# Fitting an antibody to an archaeal DNA repair methyltransferase

A protein surface that mixes nonpolar side chains, charges and exposed backbone sets a chemical problem: a binder must cover the greasy parts while replacing the hydrogen bonds that the polar parts make with water. Here that surface is a patch of loops and helices on an archaeal methylated-DNA--[protein]-cysteine S-methyltransferase, and the binder is an antibody Fv. All structures and binding effects described here are computed, not measured.

Target sequence: MNECELIDDLIRYLRGEVVDFSGYEVDLSGLTDFEQEVIKEARKIEYGSVVTYSELAARIRKPNTARAVGNALSKNPAPIVIPCHRVVSKGGIGGYAFGVEAKRRLLKLETKNPGNAAATQGTCNR

Starting antibody: VH: QVQLVQSGAEVKKPGASVKVSCKASGYPFYYYRMNWVRQAPGQGLEWMGDIDPVLDEAQYDKKFQGRVTMTRDTSISTAYMELSRLRSDDTAVYYCARTPLPYLGDRAMDVWGQGTTVTVSS VL: DIQMTQSPSFLSASVGDRVTITCRASQGISSYLAWYQQKPEKAPKRLIYAASKLDSGVPSRFSGSGSGTEFTLTISSLQPEDFATYYCQQYYSTPYTFGQGTKLEIK

Predicted structure:
Amino acid sequence: MNECELIDDLIRYLRGEVVDFSGYEVDLSGLTDFEQEVIKEARKIEYGSVVTYSELAARIRKPNTARAVGNALSKNPAPIVIPCHRVVSKGGIGGYAFGVEAKRRLLKLETKNPGNAAATQGTCNR
Amino acid sequence: QVQLVQSGAEVKKPGASVKVSCKASGYPFYYYRMNWVRQAPGQGLEWMGDIDPVLDEAQYDKKFQGRVTMTRDTSISTAYMELSRLRSDDTAVYYCARTPLPYLGDRAMDVWGQGTTVTVSS
Amino acid sequence: DIQMTQSPSFLSASVGDRVTITCRASQGISSYLAWYQQKPEKAPKRLIYAASKLDSGVPSRFSGSGSGTEFTLTISSLQPEDFATYYCQQYYSTPYTFGQGTKLEIK
């Protein structure tokens, strides 16, 4: 993993660009099989989209496990790269490891129109 | 099967408020923003604003800032637009229209409600 | 705000004619442009999104082209049911803005 590439991509993302993080390897070996399955499925949620906890549970073929899905997402080792902020409750935004306000900001960022987003100039000097 | 059904026509006096509802069916309500667009008689289309149903946050055209409130009730898949301090030039048909999320499609308004006529007269 | 200017404002044509409506944006909007058809006393109906992509169920005689600041809607062989007002709309940035409309009358 190139740390300069990840830092640059995170900066681009936080400035409102659509960034594909699927190429970054993430070590999930400290997680249970269930937790890994939840996190791998969450990784498939595309930029600007949301999925409910119960819908995510259904996608991994373990319906009625929405609470366990939420607990698994709280153990995400790489927030943003694995987009657990895109998992919401049916009645609203839901929880997040860094607090609801951080989740709100990430979701607002991803739903901005292209012309409302700021341009990014990545800098990682060697 | 995707449908937006709006509340009925309203007749109001200047200075009053109107609240229009837009009930969604046939799609996952959380995945789409709800827009409000109005059309005065014989005139073009004018975007008023939209609401994000997950965040419960709205954005408004500056022209309506301070007079419009957009809300939603996710338990009944319904969006609302309230316009206060009505004047005669607010007489228009008010439409709701959904915008797909960026990844499901583009952000153009793909499904529209039937429109709600609001008449403001003394 | 991005201004959208349609041309012409009124157009009269015969069944079978090729009709072109243009839309100009006051600044670049990439391909974030939609075309709507509106018949009297009806809600607008989306015809085209992303400048050139036809909606499901829209007849193939409709087409869109352009990017940046200049866009066109073309009806290759006008039919009687195409009598309507047509609007372009940018969705590149908020506030979303529409062209003033083109009223198409069939001779």

Numbering is sequential along each chain. Antibody residues carry VH or VL, and residues without a chain label belong to the target. Each mutant is built from and compared with the template, the best design so far.

## The heavy-chain loops and their light-chain neighbor

The first mutant combines VH V54Y, VH R107S and VL Y96H. In the template, VH V54 rests against V88, VH R107 hydrogen-bonds to the backbone of T111 and K112 and touches N113, and VL Y96 lies against N113 and hydrogen-bonds to it. Predicted binding is greatly diminished. The mutant cannot be placed reliably, so crowding and lost hydrogen bonds are only possible explanations.

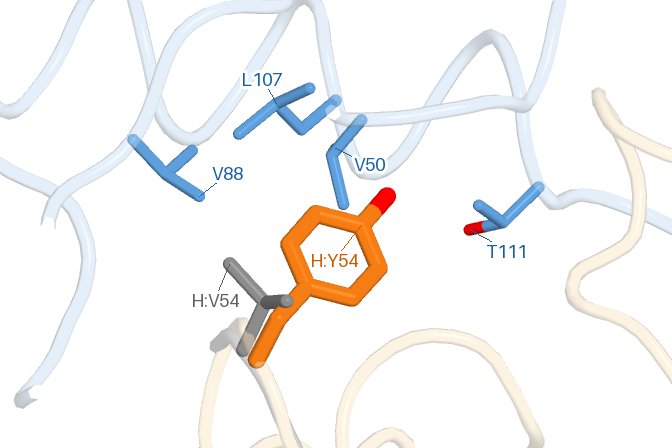
VH V54Y is laid onto the template's pose near V88, L107 and T111, with the old side chain gray, the new one orange and target residues blue. Only one of the repeated predictions is pictured each time, with dashes for its possible hydrogen bonds; a bond that most other predictions lack is treated as absent in the text.

VH Y31Q replaces a tyrosine that lies against V50 and hydrogen-bonds to E55. It is predicted to improve binding greatly, and this mutant becomes the template. The glutamine hydrogen-bonds to the V50 backbone, while neighboring VH Y30 leaves K90 and takes over the contacts with V50 and E55. A slimmer polar side chain may satisfy the backbone while making room for the adjacent ring.

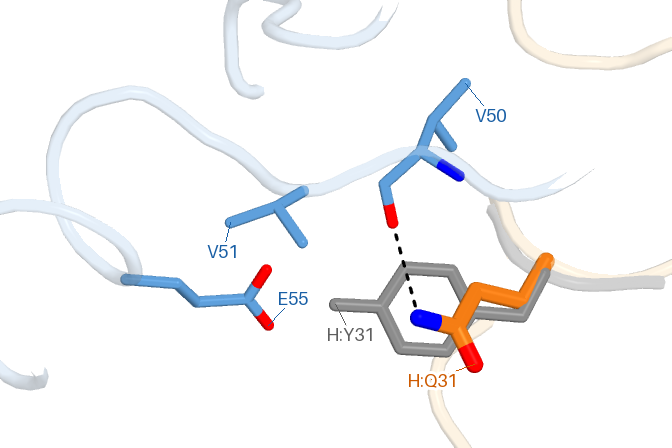
VH Y31Q is shown with target V50, V51 and E55.

Next come VH V54M, VH E57Y and VL Y96N. The valine now touches V88 and I93, the glutamate forms salt bridges with R104 and K108, and the tyrosine hydrogen-bonds to N113. This combination seems unfavorable to predicted binding. Methionine touches V88 and G92, the new tyrosine hydrogen-bonds to K108, and the short asparagine scarcely reaches N113. Losing the charge pairing and the bond to N113 could both contribute.

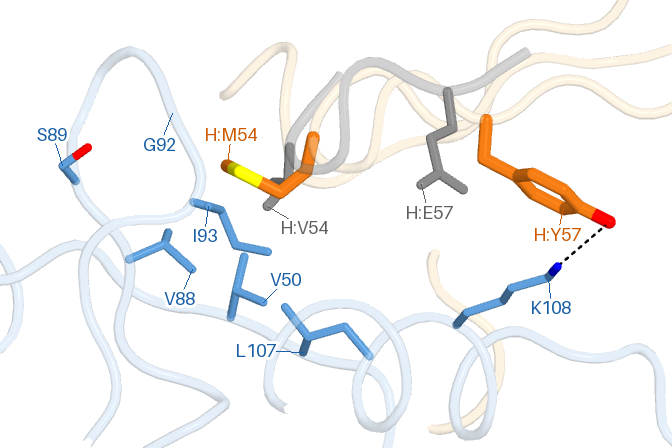
VH V54M and VH E57Y are shown with target V88, G92, I93 and K108.

## CDR-L3 and the segment around P114

VL Y92D changes a residue that covers P114 and G115 and shares a backbone hydrogen bond with G115. Predicted binding is much weaker than the template's. No dependable pose emerges, but a small charged group is presumably a poor replacement for an aromatic face against proline.

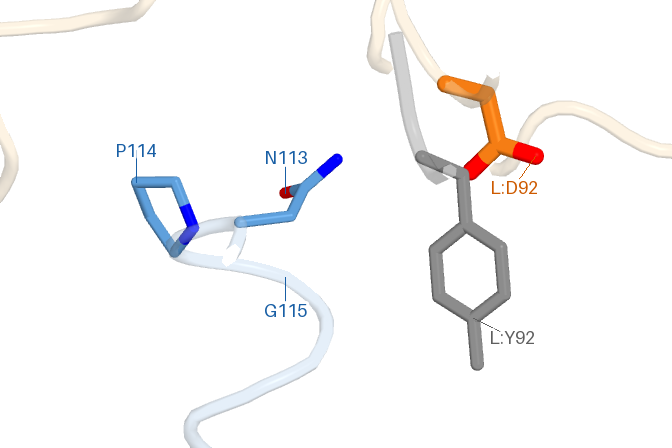
VL Y92D is shown with target N113, P114 and G115.

VH E57W, VL Y92L and VL S93T alter the partner of R104 and K108, the ring over P114, and a serine against G115. In this mutant, the modelled interaction is greatly weakened. Its placement is too uncertain to read contacts from, though tryptophan cannot supply the glutamate's negative charge.

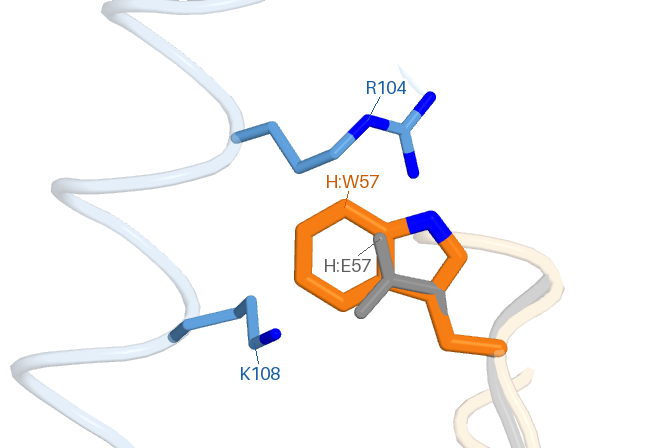
VH E57W is laid onto the template's pose beside target R104 and K108.

## CDR-H3, CDR-H1 and the loop around G48

VH P102G removes a proline that rests on T111. The computed interface is likely better than the template's, and the substitution is carried forward. Glycine makes a backbone-to-backbone hydrogen bond with G48, VH Y103 moves from E46 and S49 to V18 and Y47, and VH Y30 gains V51. Glycine offers flexibility and the amide hydrogen that proline lacks, either of which may help the loop settle.

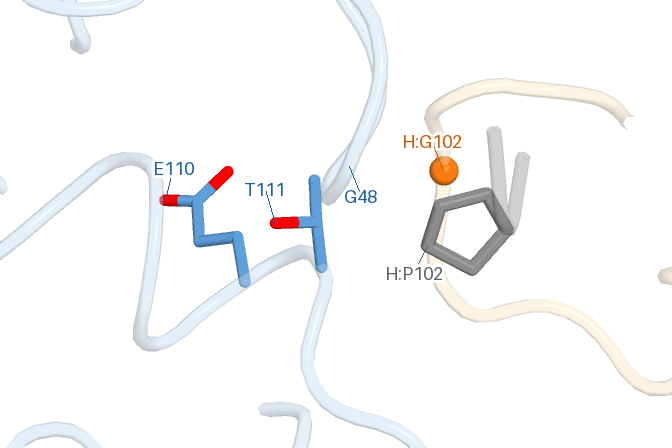
VH P102G is shown with target G48, E110 and T111.

VH Y30H, VH R33K and VH Y103K come together. VH Y30 lies along V50, V51 and T52 and hydrogen-bonds to E55, VH R33 has no persistent partner, and VH Y103 touches V18 and Y47. Predicted binding is enhanced, and all three enter the template. Histidine keeps T52 and E55, VH K33 grazes T111, VH K103 grazes E46 and Y47, and VH R107 gains a hydrogen bond to the E110 backbone. That bond may offset the lost packing, but no single substitution can be credited.

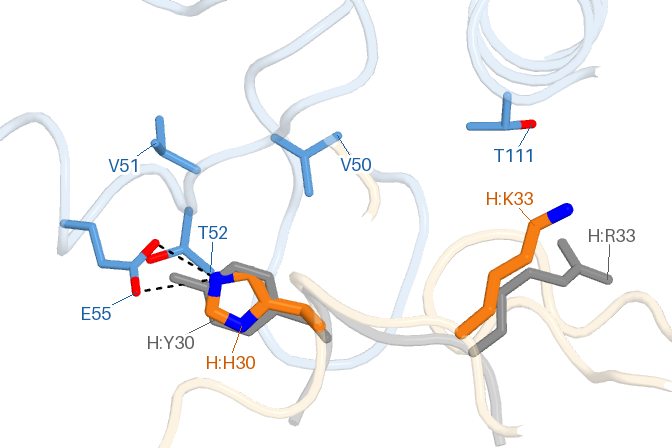
VH Y30H and VH R33K are shown with target V50, T52, E55 and T111.

VH K103R exchanges the lysine skimming E46 and Y47 for another cation. It probably makes no difference to predicted binding, so lysine stays. Arginine is just as loosely engaged, which suggests that its extra hydrogen-bond donors go unused.

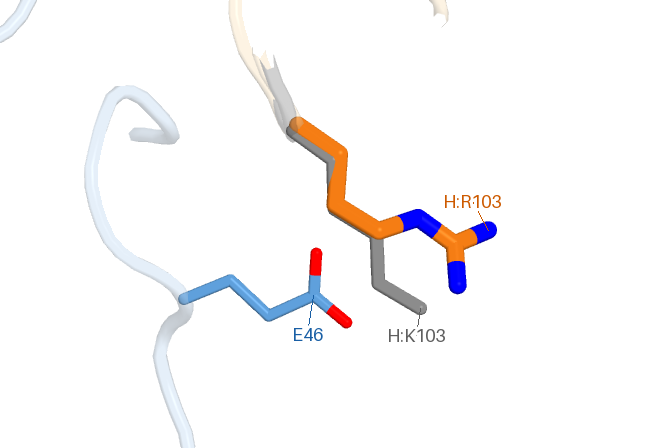
VH K103R is shown beside target E46.

## Along the target from R104 to N116

VL Y32W enlarges a ring that sits on P114. The substitution seems inconsequential for modelled binding and is not kept. Tryptophan sits on the same proline, so either aromatic face apparently suffices.

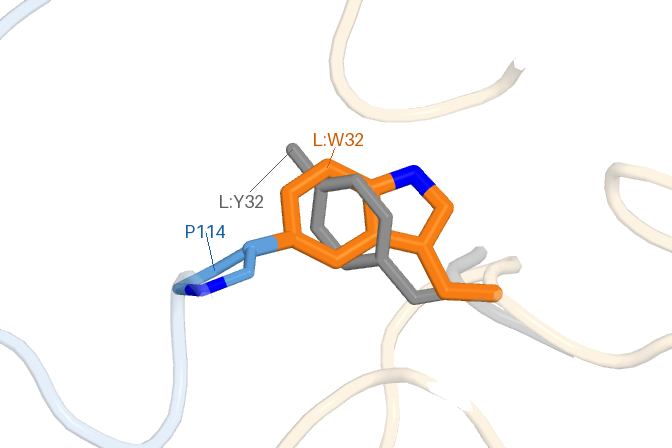
VL Y32W is shown beside target P114.

Another mutant joins VH K33G, VH L55F and VL Y96L. The lysine grazes T111, and the tyrosine hydrogen-bonds to N113. VH L55 nestles among I93, R104, L107 and K108, with its backbone bonded to R104. Predicted binding is sharply weakened, with no trustworthy pose. Phenylalanine may fit poorly, and leucine cannot replace the tyrosine's hydroxyl, but these effects cannot be separated.

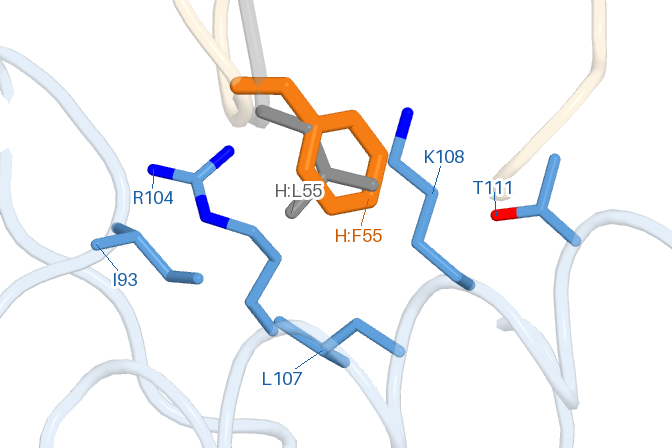
VH L55F is shown with target I93, R104, L107 and K108.

VL T94S removes a methyl group from a residue that hydrogen-bonds to N116 through both backbone and side chain. In this mutant, the computed interaction is preserved, and the template stands. Serine keeps both bonds, suggesting that the methyl is dispensable. New hydrogen bonds from VH K33 to the T111 backbone, VH R107 to N113 and VL S93 to N116 bring no evident benefit.

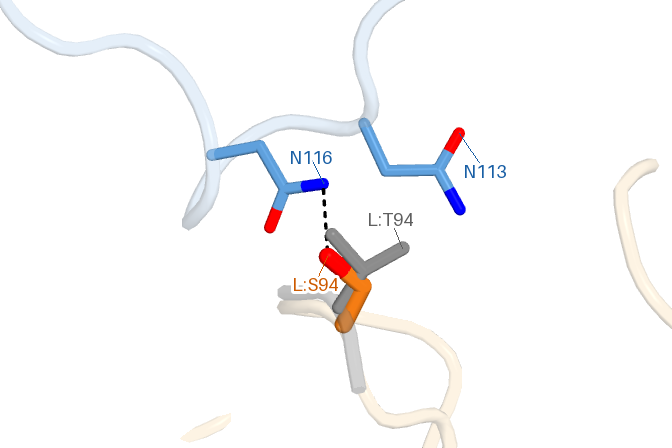
VL T94S is shown with target N113 and N116.

VH K33R and VH G102P restore starting residues, alongside VL S93N. In the template, the lysine grazes T111, the glycine now only brushes Y47, G48 and S49, and the serine touches G115. The predicted interface is likely worse than the template's. Proline returns to T111, arginine finds no lasting partner, and asparagine bonds to N116. Meanwhile VL T94 loses its bonds to N116, and VH R107 its bond to E110. The decline fits the earlier preference for glycine, though proline need not be the only cause.

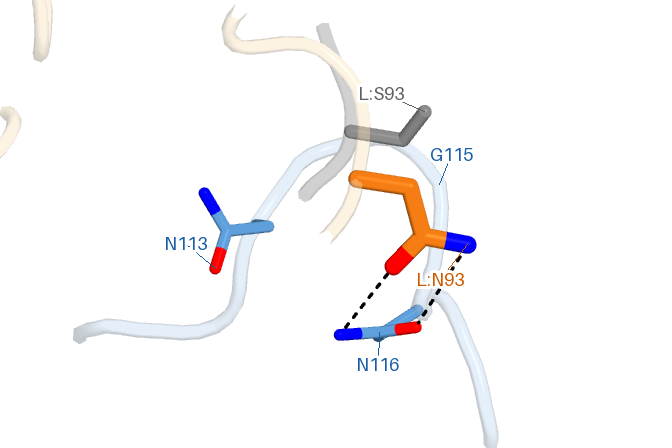
VL S93N is shown with target N113, G115 and N116.

## The heavy-chain face around V50, T111 and L107

VH K33G, VH L101I and VL S93G change a lysine near T111, a leucine resting on T111, and the serine against G115. Predicted binding is greatly diminished. Isoleucine lies on G48 and S49 instead, and neither glycine makes firm contact. VH V54 loses V88 and I93, and VH L55 also loses I93, so the cost may partly reflect a disturbance spreading to CDR-H2.

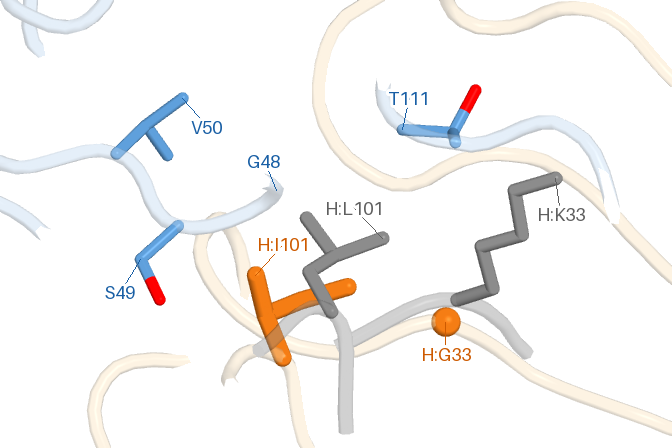
VH L101I and VH K33G are shown with target G48, S49, V50 and T111.

VH H30Y, VH K103R and VH G105E replace the histidine at T52 and E55, the lysine skimming E46 and Y47, and a glycine with no stable contact. Together they probably leave predicted binding unchanged, and none is kept. Tyrosine adds V50 and V51 while retaining the E55 bond, arginine stays loose, and glutamate finds no partner. Either ring may therefore serve at VH 30.

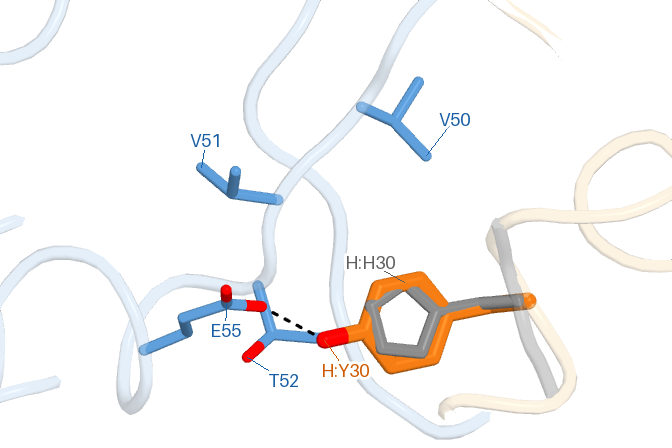
VH H30Y is shown with target V50, V51, T52 and E55.

VH Q31L, VH L101F and VL S93D alter a glutamine now only brushing V50 and E55, the leucine on T111, and the serine on G115. The set seems strongly unfavorable to modelled binding. The new leucine touches V50 and phenylalanine keeps T111, but aspartate leaves G115. Backbone-mediated hydrogen bonds vanish between VH R107 and T111, VL Y91 and N113, and VL T94 and N116. Nonpolar contact apparently fails to repay those losses.

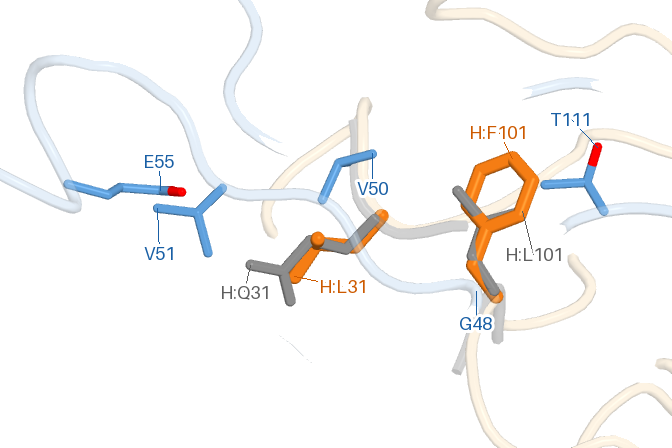
VH L101F and VH Q31L are shown with target V50, E55 and T111.

VH L55H puts a polar ring in place of the leucine among I93, R104, L107 and K108. Predicted binding is much weaker than the template's. Histidine still touches the three helix residues and bonds to the R104 backbone, but it loses I93. Nearby VH E57 loses its salt bridge with R104 and its packing against K108. Leucine probably suits this nonpolar surface while allowing its neighbor to pair with the charges.

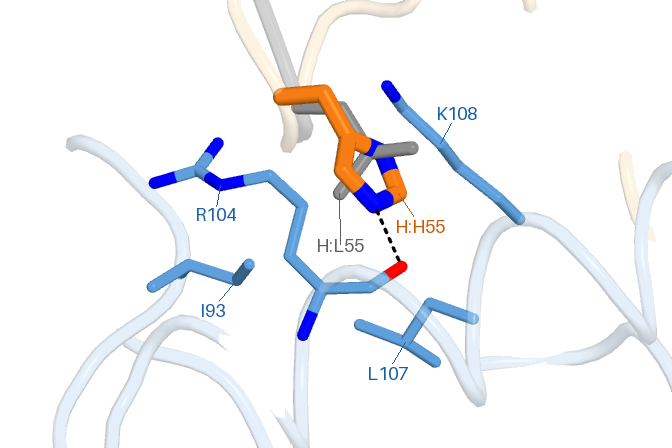
VH L55H is shown with target I93, R104, L107 and K108.

## What the target wants from a binder

The best design carries VH Y30H, Y31Q, R33K, P102G and Y103K, with VL unchanged. It is predicted to bind far better than the start, and its interface is modelled with confidence.

Final antibody: VH: QVQLVQSGAEVKKPGASVKVSCKASGYPFHQYKMNWVRQAPGQGLEWMGDIDPVLDEAQYDKKFQGRVTMTRDTSISTAYMELSRLRSDDTAVYYCARTPLGKLGDRAMDVWGQGTTVTVSS VL: DIQMTQSPSFLSASVGDRVTITCRASQGISSYLAWYQQKPEKAPKRLIYAASKLDSGVPSRFSGSGSGTEFTLTISSLQPEDFATYYCQQYYSTPYTFGQGTKLEIK

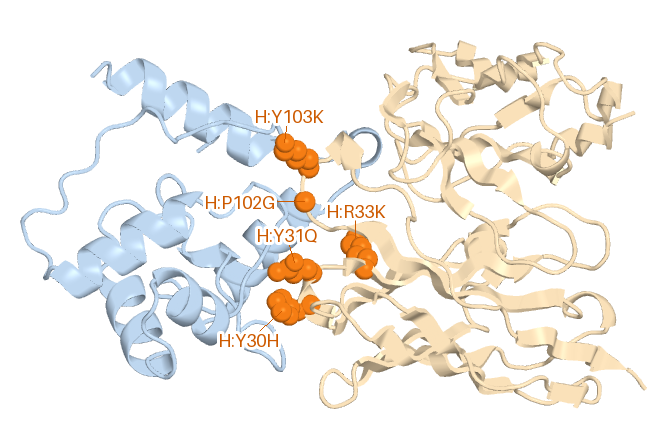
The whole final complex is shown with the target pale blue, the antibody pale orange and the side chains that differ from the start as orange spheres.

In CDR-H2, the predictions favor compact nonpolar residues at VH 54 and VH 55 against V88, I93 and L107, beside an acid at VH 57 for R104 and K108. Along E110 to N116, they favor leucine at VH 101, arginine at VH 107 to engage the backbone, aromatic rings at VL 32 and VL 92 over the proline, and hydrogen-bonding hydroxyls at VL 94 and VL 96. Near G48 to E55, they favor glycine at VH 102, glutamine at VH 31 and a hydrogen-bonding ring at VH 30.

The clearest things to avoid are histidine at VH 55 and aspartate at VL 92, each predicted to be very costly alone. Replacing VH V54, VH E57, VH L101, VH R107, VL S93 or VL Y96, or trimming VH K33 to glycine, also looks risky, though that evidence comes only from combined substitutions. Conservative exchanges at VH 103, VL 32 and VL 94 appear tolerated but offer no predicted gain.